# Nanobody design on the helical face of a bacterial toxin

A lone tryptophan sits amid the site on this bacterial toxin, in a hydrophobic helical patch bordered by acidic side chains. The binder is a nanobody (VHH). All structures and outcomes here are computed predictions, with no experiment behind them.

Target: MAVVQRTAQAEEDLIELWLYIVQDNLTAADRVLDEIEECFHTLADNPLMGRLRPDIAPELRYFVVGKYLILYRTVQNGVQIVRVIHGARDLPNLF

Starting binder: QVQLVESGGGLVQAGGSLRLSCAASGLTVIPKLVGWFRQAPGKEREFVAAIYGEDKTYYADSVKGRFTISRDNSKNTQYLQMNSLKPEDTAVYYCAAMLSPLRRDTGPEDYWGQGTQVTVSS

Numbering is sequential along each chain and follows no antibody scheme. At the start, binder L33, F37 and M98 cover target W18, CDR2 meets target E12 and E16, and CDR3 reaches across to target E37 and F40.

## Round 1: K32Y, M98F

Against the starting design, the K32Y/M98F variant ties on predicted affinity. In CDR1, Y32 trades a salt bridge with target E11 for packing against target I15. In CDR3, F98 rests on target W18 as methionine does. New packing may offset the lost charge pair. Neither mutation is kept.

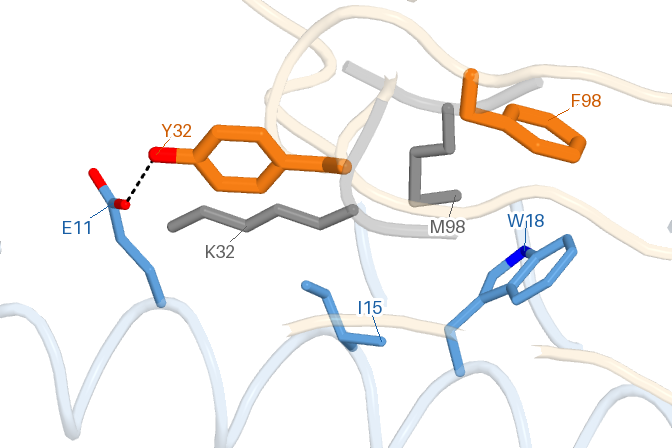
K32Y and M98F beside target E11, I15 and W18, with old side chains gray, new ones orange and target residues blue. In every panel, a dashed line is a polar contact in that particular model; the text goes by what most predictions agree on, which may be fewer bonds.

## Round 2: K56V, T106A

Variant K56V/T106A is modelled as equivalent to the start and is not kept. Valine removes CDR2's salt bridges to target E12 and E16, while binder position 106 stays unengaged. A new bridge from binder R104 to target E38 may compensate.

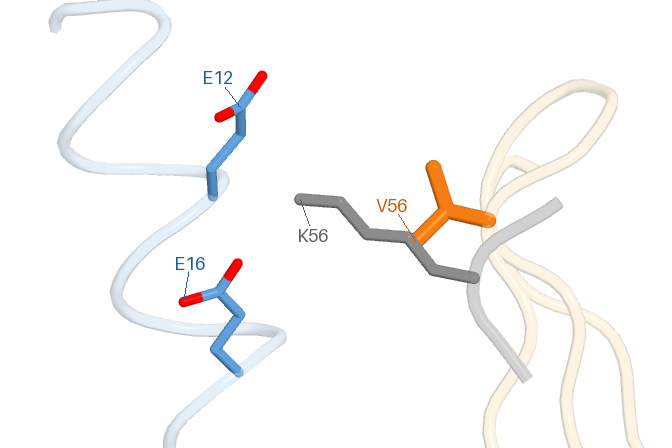
K56V with target E12 and E16.

## Round 3: P101E, D105R

Next to the start, the P101E/D105R variant is predicted to bind about equally well. CDR3 gives up proline's packing on target E11, L14 and I15 and places a like charge beside that glutamate, while binder R105 finds no lasting partner. The contacts do not explain the tie. The start stays.

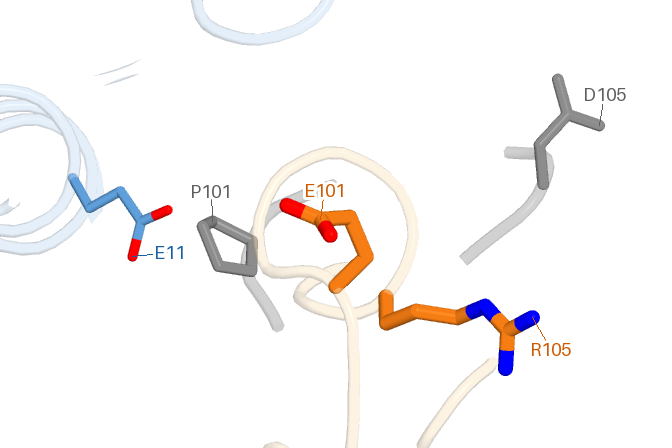
P101E and D105R near target E11, with the old binder laid onto the new pose.

## Round 4: K32L, Y52N, S100A

If K32L, Y52N and S100A are introduced, binding is expected to weaken. Binder L32 exchanges the target E11 bridge for contact with I15, and A100 loses a faint touch on target R6. In CDR2, N52 lacks tyrosine's packing against target E12 and I15, plausibly because it is too short. All are dropped.

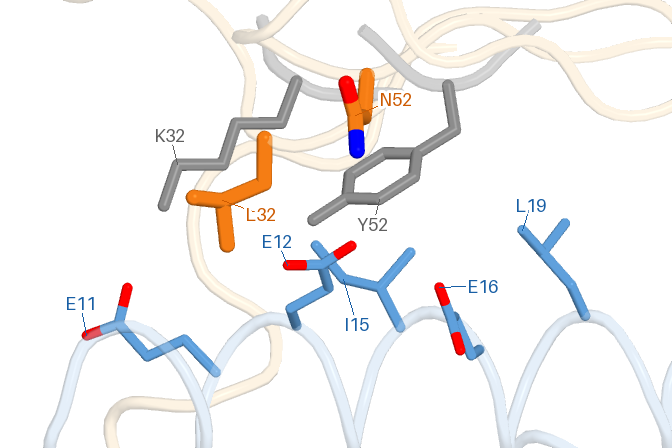
K32L and Y52N with target E11, E12, I15, E16 and L19.

## Round 5: Y59T, E109Y

Against the start, the Y59T/E109Y variant wins on predicted affinity by a wide margin. In CDR2, T59 makes a backbone hydrogen bond to target Q23, which tyrosine only grazes. In CDR3, an unengaged glutamate becomes a ring lying against target W18. The pose shifts, extending binder Y52 onto target E16 and L19.

Adding aromatic surface while removing negative charge probably suits this acidic site, though neither mutation is tested alone. Both are carried forward in the best design so far.

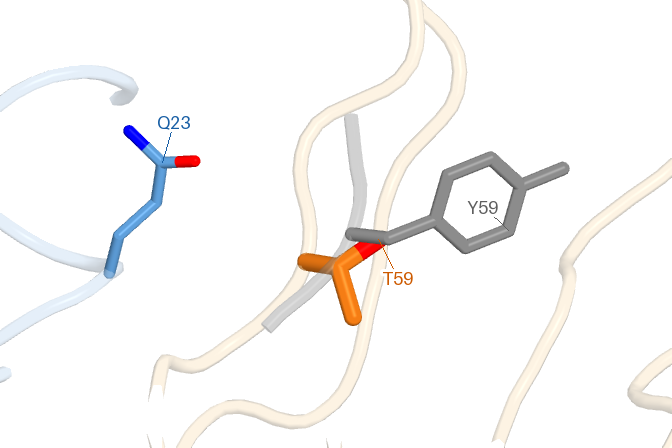
Y59T with target Q23.

## Round 6: A50E, K56H, T106N

Variant A50E/K56H/T106N is modelled as a severely compromised binder and is discarded. It cannot be placed reliably, so its contacts are unknown. Possibly, glutamate is ill suited to a spot where alanine skims hydrophobic target L19, and mostly neutral histidine cannot replace lysine's bridge to target E16.

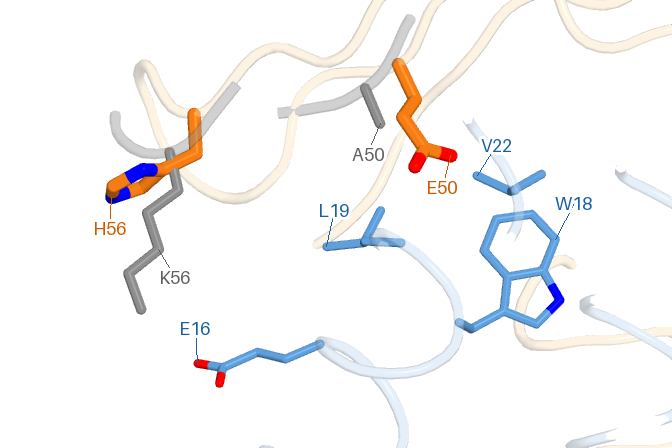
K56H and A50E with target E16, W18, L19 and V22.

## Round 7: Y58R, R103K, D105E

Next to the best design so far, the Y58R/R103K/D105E variant is predicted to bind about as well. In a shifted pose, CDR3's K103 and E105 form salt bridges with target D34 and R6, respectively. CDR2's R58 retains target L19, but it and binder T59 lose target Q23. Gains and losses seem to cancel, and nothing is kept.

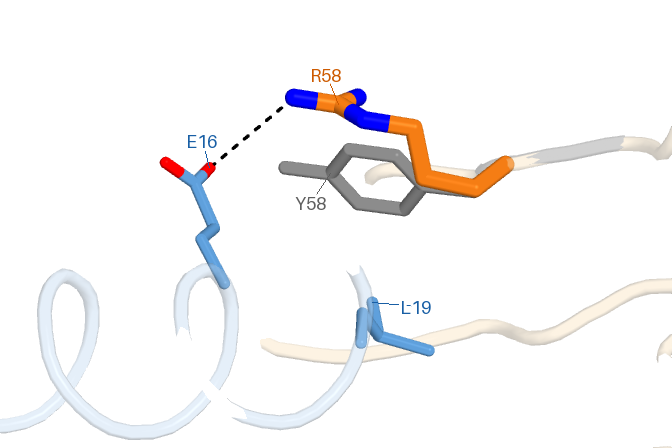
Y58R near target E16 and L19, with the old binder laid onto the new pose.

## Round 8: P101L, R104Y

If P101L and R104Y are introduced, predicted binding weakens. Binder L101 gains packing on target E11, but Y104 loses arginine's contact with target E37 and its salt bridge to E38. This acidic edge may prefer a positive side chain. The pair is dropped.

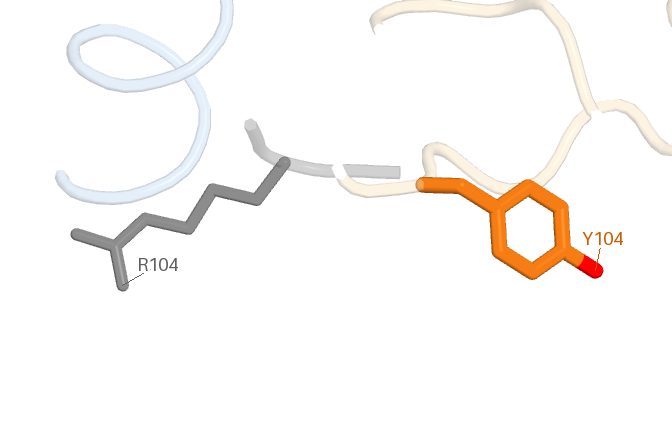
R104Y, with the old binder laid onto the new pose and no target residue near enough to draw.

## Round 9: Y58R, L102E, P108Y

Against the best design so far, the Y58R/L102E/P108Y variant loses on predicted affinity and is set aside. The pose moves, and binder Y108 gains hydrogen bonds to target D34 and E37. However, R58 loses target Q23, and E102 abandons leucine's packing on target E11, L14 and L33. A carboxylate probably fits that partly hydrophobic, acid-lined patch poorly.

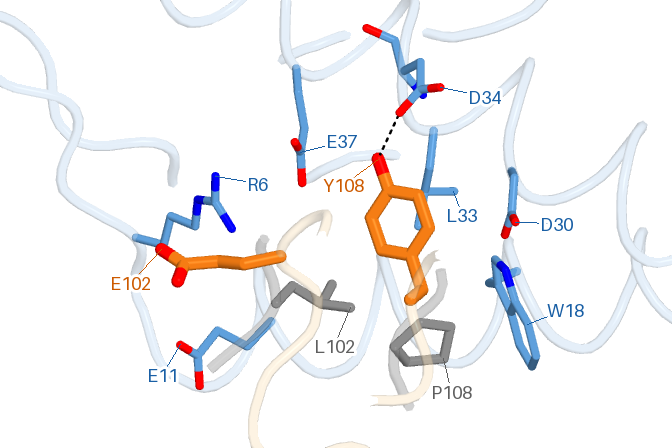
P108Y and L102E with target R6, E11, W18, D30, L33, D34 and E37.

## Round 10: Y52H, T106N

Variant Y52H/T106N is modelled as a weaker binder and is not kept. H52 preserves the ring's packing and adds hydrogen bonds to target E12 and E16, while N106 has no stable partner. The cost may lie in the shifted pose, which separates binder Y58, T59 and D61 from target Q23.

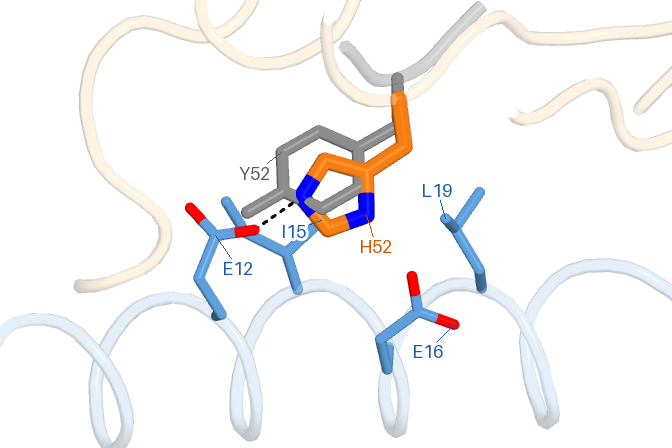
Y52H with target E12, I15, E16 and L19.

## Round 11: K32Y, G107V

Next to the best design so far, the K32Y/G107V variant is predicted to bind far worse. Y32 swaps a bridge to target E12 for packing on I15. V107 presses on target D30, where glycine only skims the surface, and the hydrogen bonds to target Q23 disappear. K32Y appears in the round 1 tie, so suspicion falls on crowding or stiffening of CDR3 by valine. Both are dropped.

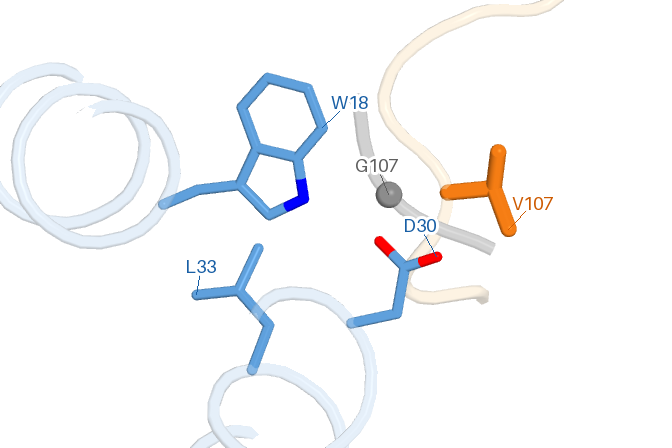
G107V with target W18, D30 and L33.

## Round 12: G53S, Y58R, D105E

If G53S, Y58R and D105E are introduced, binding is expected to stay about the same. S53 hydrogen-bonds to target E12, R58 bridges to target E16, and E105 bridges to target R6. The pose shifts and framework packing on target V22 and L26 is lost, perhaps cancelling those gains. None is kept.

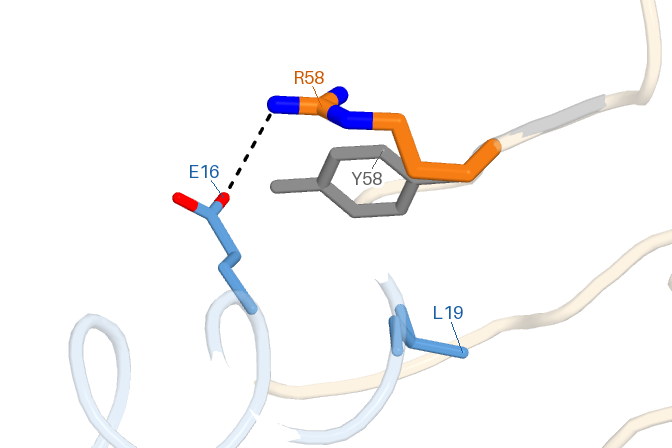
Y58R near target E16 and L19, with the old binder overlaid on the new pose.

## Round 13: L33F, Y58R, L102A

Against the best design so far, the L33F/Y58R/L102A variant ties on predicted affinity and is not adopted. In a shifted pose, binder F33 spreads across target I15, W18 and L19, and R58 stays on target L19. A102 leaves leucine's patch and touches target R6. Broader CDR1 packing may balance the smaller CDR3 side chain.

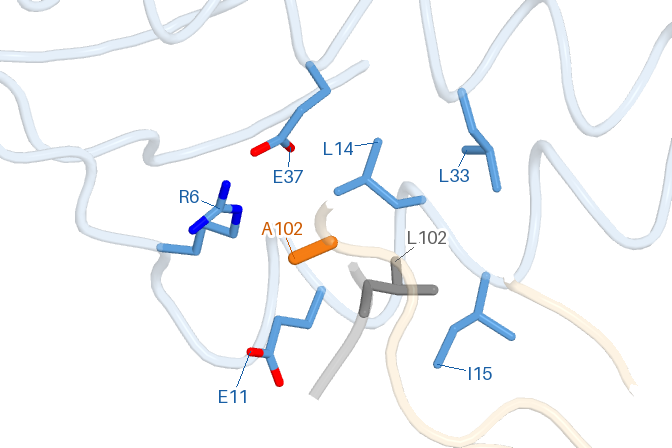
L102A with target R6, E11, L14, I15, L33 and E37.

## Round 14: Y52L, D105E, G107Y

Variant Y52L/D105E/G107Y is modelled as a much weaker binder and is discarded. L52 loses target L19, E105 loses a backbone hydrogen bond to target D34, and Y107 lodges against target L33. Since D105E also appears in ties, the missing ring at 52 and the added bulk at 107 are likelier causes.

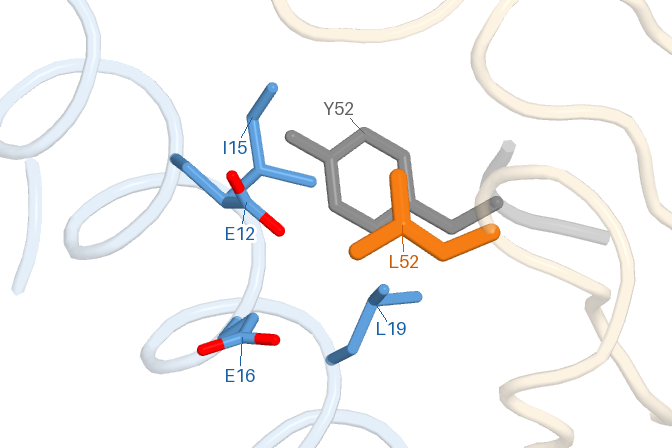
Y52L with target E12, I15, E16 and L19.

## Round 15: Y58R, R103K, D110L

Next to the best design so far, the Y58R/R103K/D110L variant is predicted to bind better. L110 replaces an unengaged CDR3 aspartate and covers target W18. K103 gains a bridge to target D34 and a backbone hydrogen bond to E37, while R58 holds target L19. The pose shifts, giving up the hydrogen bonds to target Q23 and placing binder Y109 over target D30, L33 and D34.

Round 7 has D105E instead of D110L and only ties, which suggests that leucine on the tryptophan helps in this combination. All three mutations are carried forward.

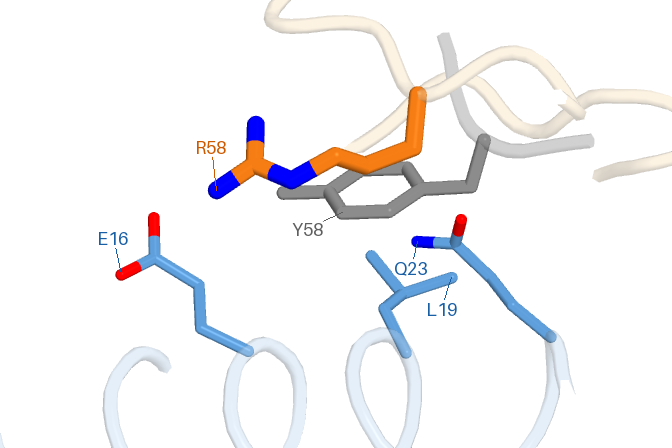
Y58R with target E16, L19 and Q23.

## Round 16: L33R, Y52L

If L33R and Y52L are introduced into this new best design, predicted binding weakens sharply. Binder R33 keeps target I15 but loses W18 and L19. L52 retains only target L19, forfeiting tyrosine's wider packing and its hydrogen bond to target E16. Together they probably uncover the hydrophobic centre. Both are dropped.

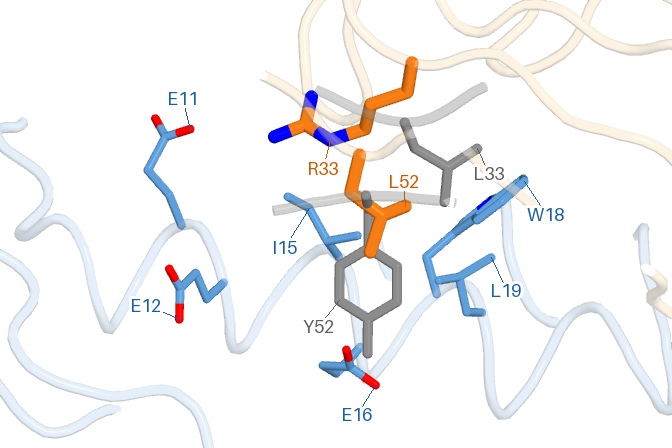
Y52L and L33R with target E11, E12, I15, E16, W18 and L19.

## Round 17: Y52F, D105K, L110Y

Against the best design so far, the Y52F/D105K/L110Y variant loses on predicted affinity. F52 lacks the hydroxyl that bonds to target E16. K105 trades the target R6 bridge for a backbone hydrogen bond to D34, and Y110 meets target D30 instead of W18. Any of these could contribute, and none is kept.

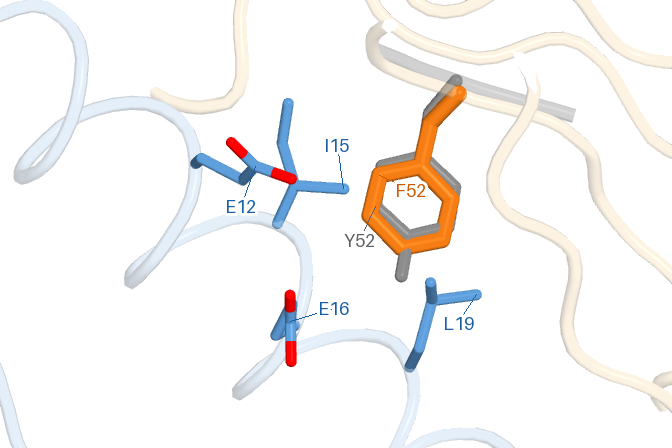
Y52F with target E12, I15, E16 and L19.

## Round 18: D55G, K103R, Y109E

Variant D55G/K103R/Y109E is modelled as a compromised binder and is set aside. Binder position 55 stays out of contact, and R103 preserves lysine's bonds. E109 loses tyrosine's hold on target L33 and D34 and puts negative charge beside target D30, making it the likeliest cause.

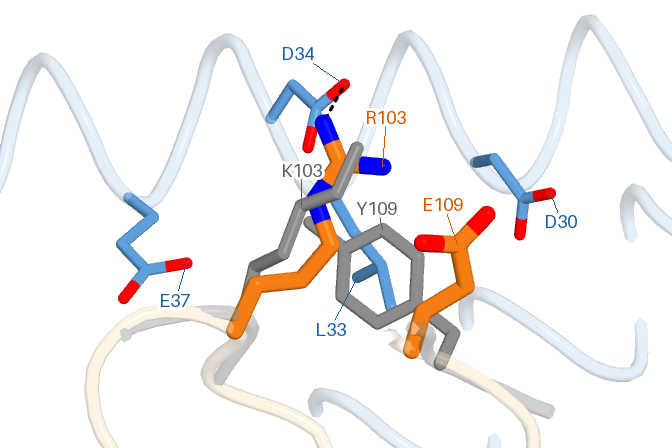
Y109E and K103R with target D30, L33, D34 and E37.

## The final design

The best design overall comes from round 15. It carries Y58R, Y59T, R103K, E109Y and D110L, has a confidently modelled interface, and is predicted to bind far better than the start.

Final binder: QVQLVESGGGLVQAGGSLRLSCAASGLTVIPKLVGWFRQAPGKEREFVAAIYGEDKTRTADSVKGRFTISRDNSKNTQYLQMNSLKPEDTAVYYCAAMLSPLKRDTGPYLYWGQGTQVTVSS

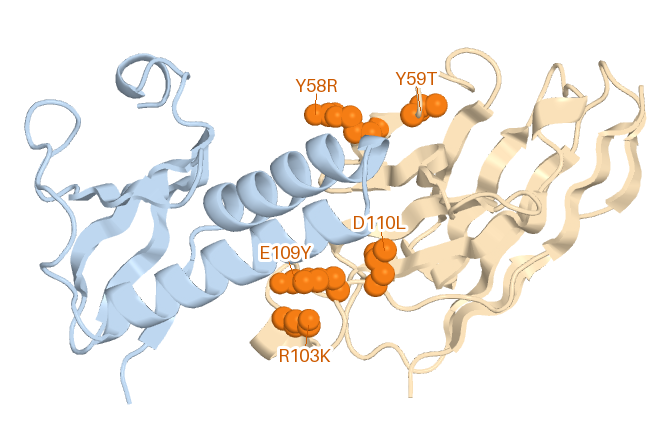
The final complex, with the target pale blue, the binder pale orange and side chains that differ from the start as orange spheres.

## What this target wants

The predictions favor hydrophobic cover at the centre: binder L33, M98 and L110 on target W18, framework F37, F47 and W112 along target V22 and L26, and binder L102 against target L14 and F40. They also favor tyrosines at binder 52 and 109, which pack while hydrogen-bonding to target E16 and D34, respectively. Around the rim, binder K32, K56, K103 and R104 pair with target acids, although extra salt bridges often bring only a tie.

The predictions argue against replacing binder Y52, enlarging G107, or putting charge at binder 33, 50, 102 or 109. Each warning is an inference from mutations made in combination.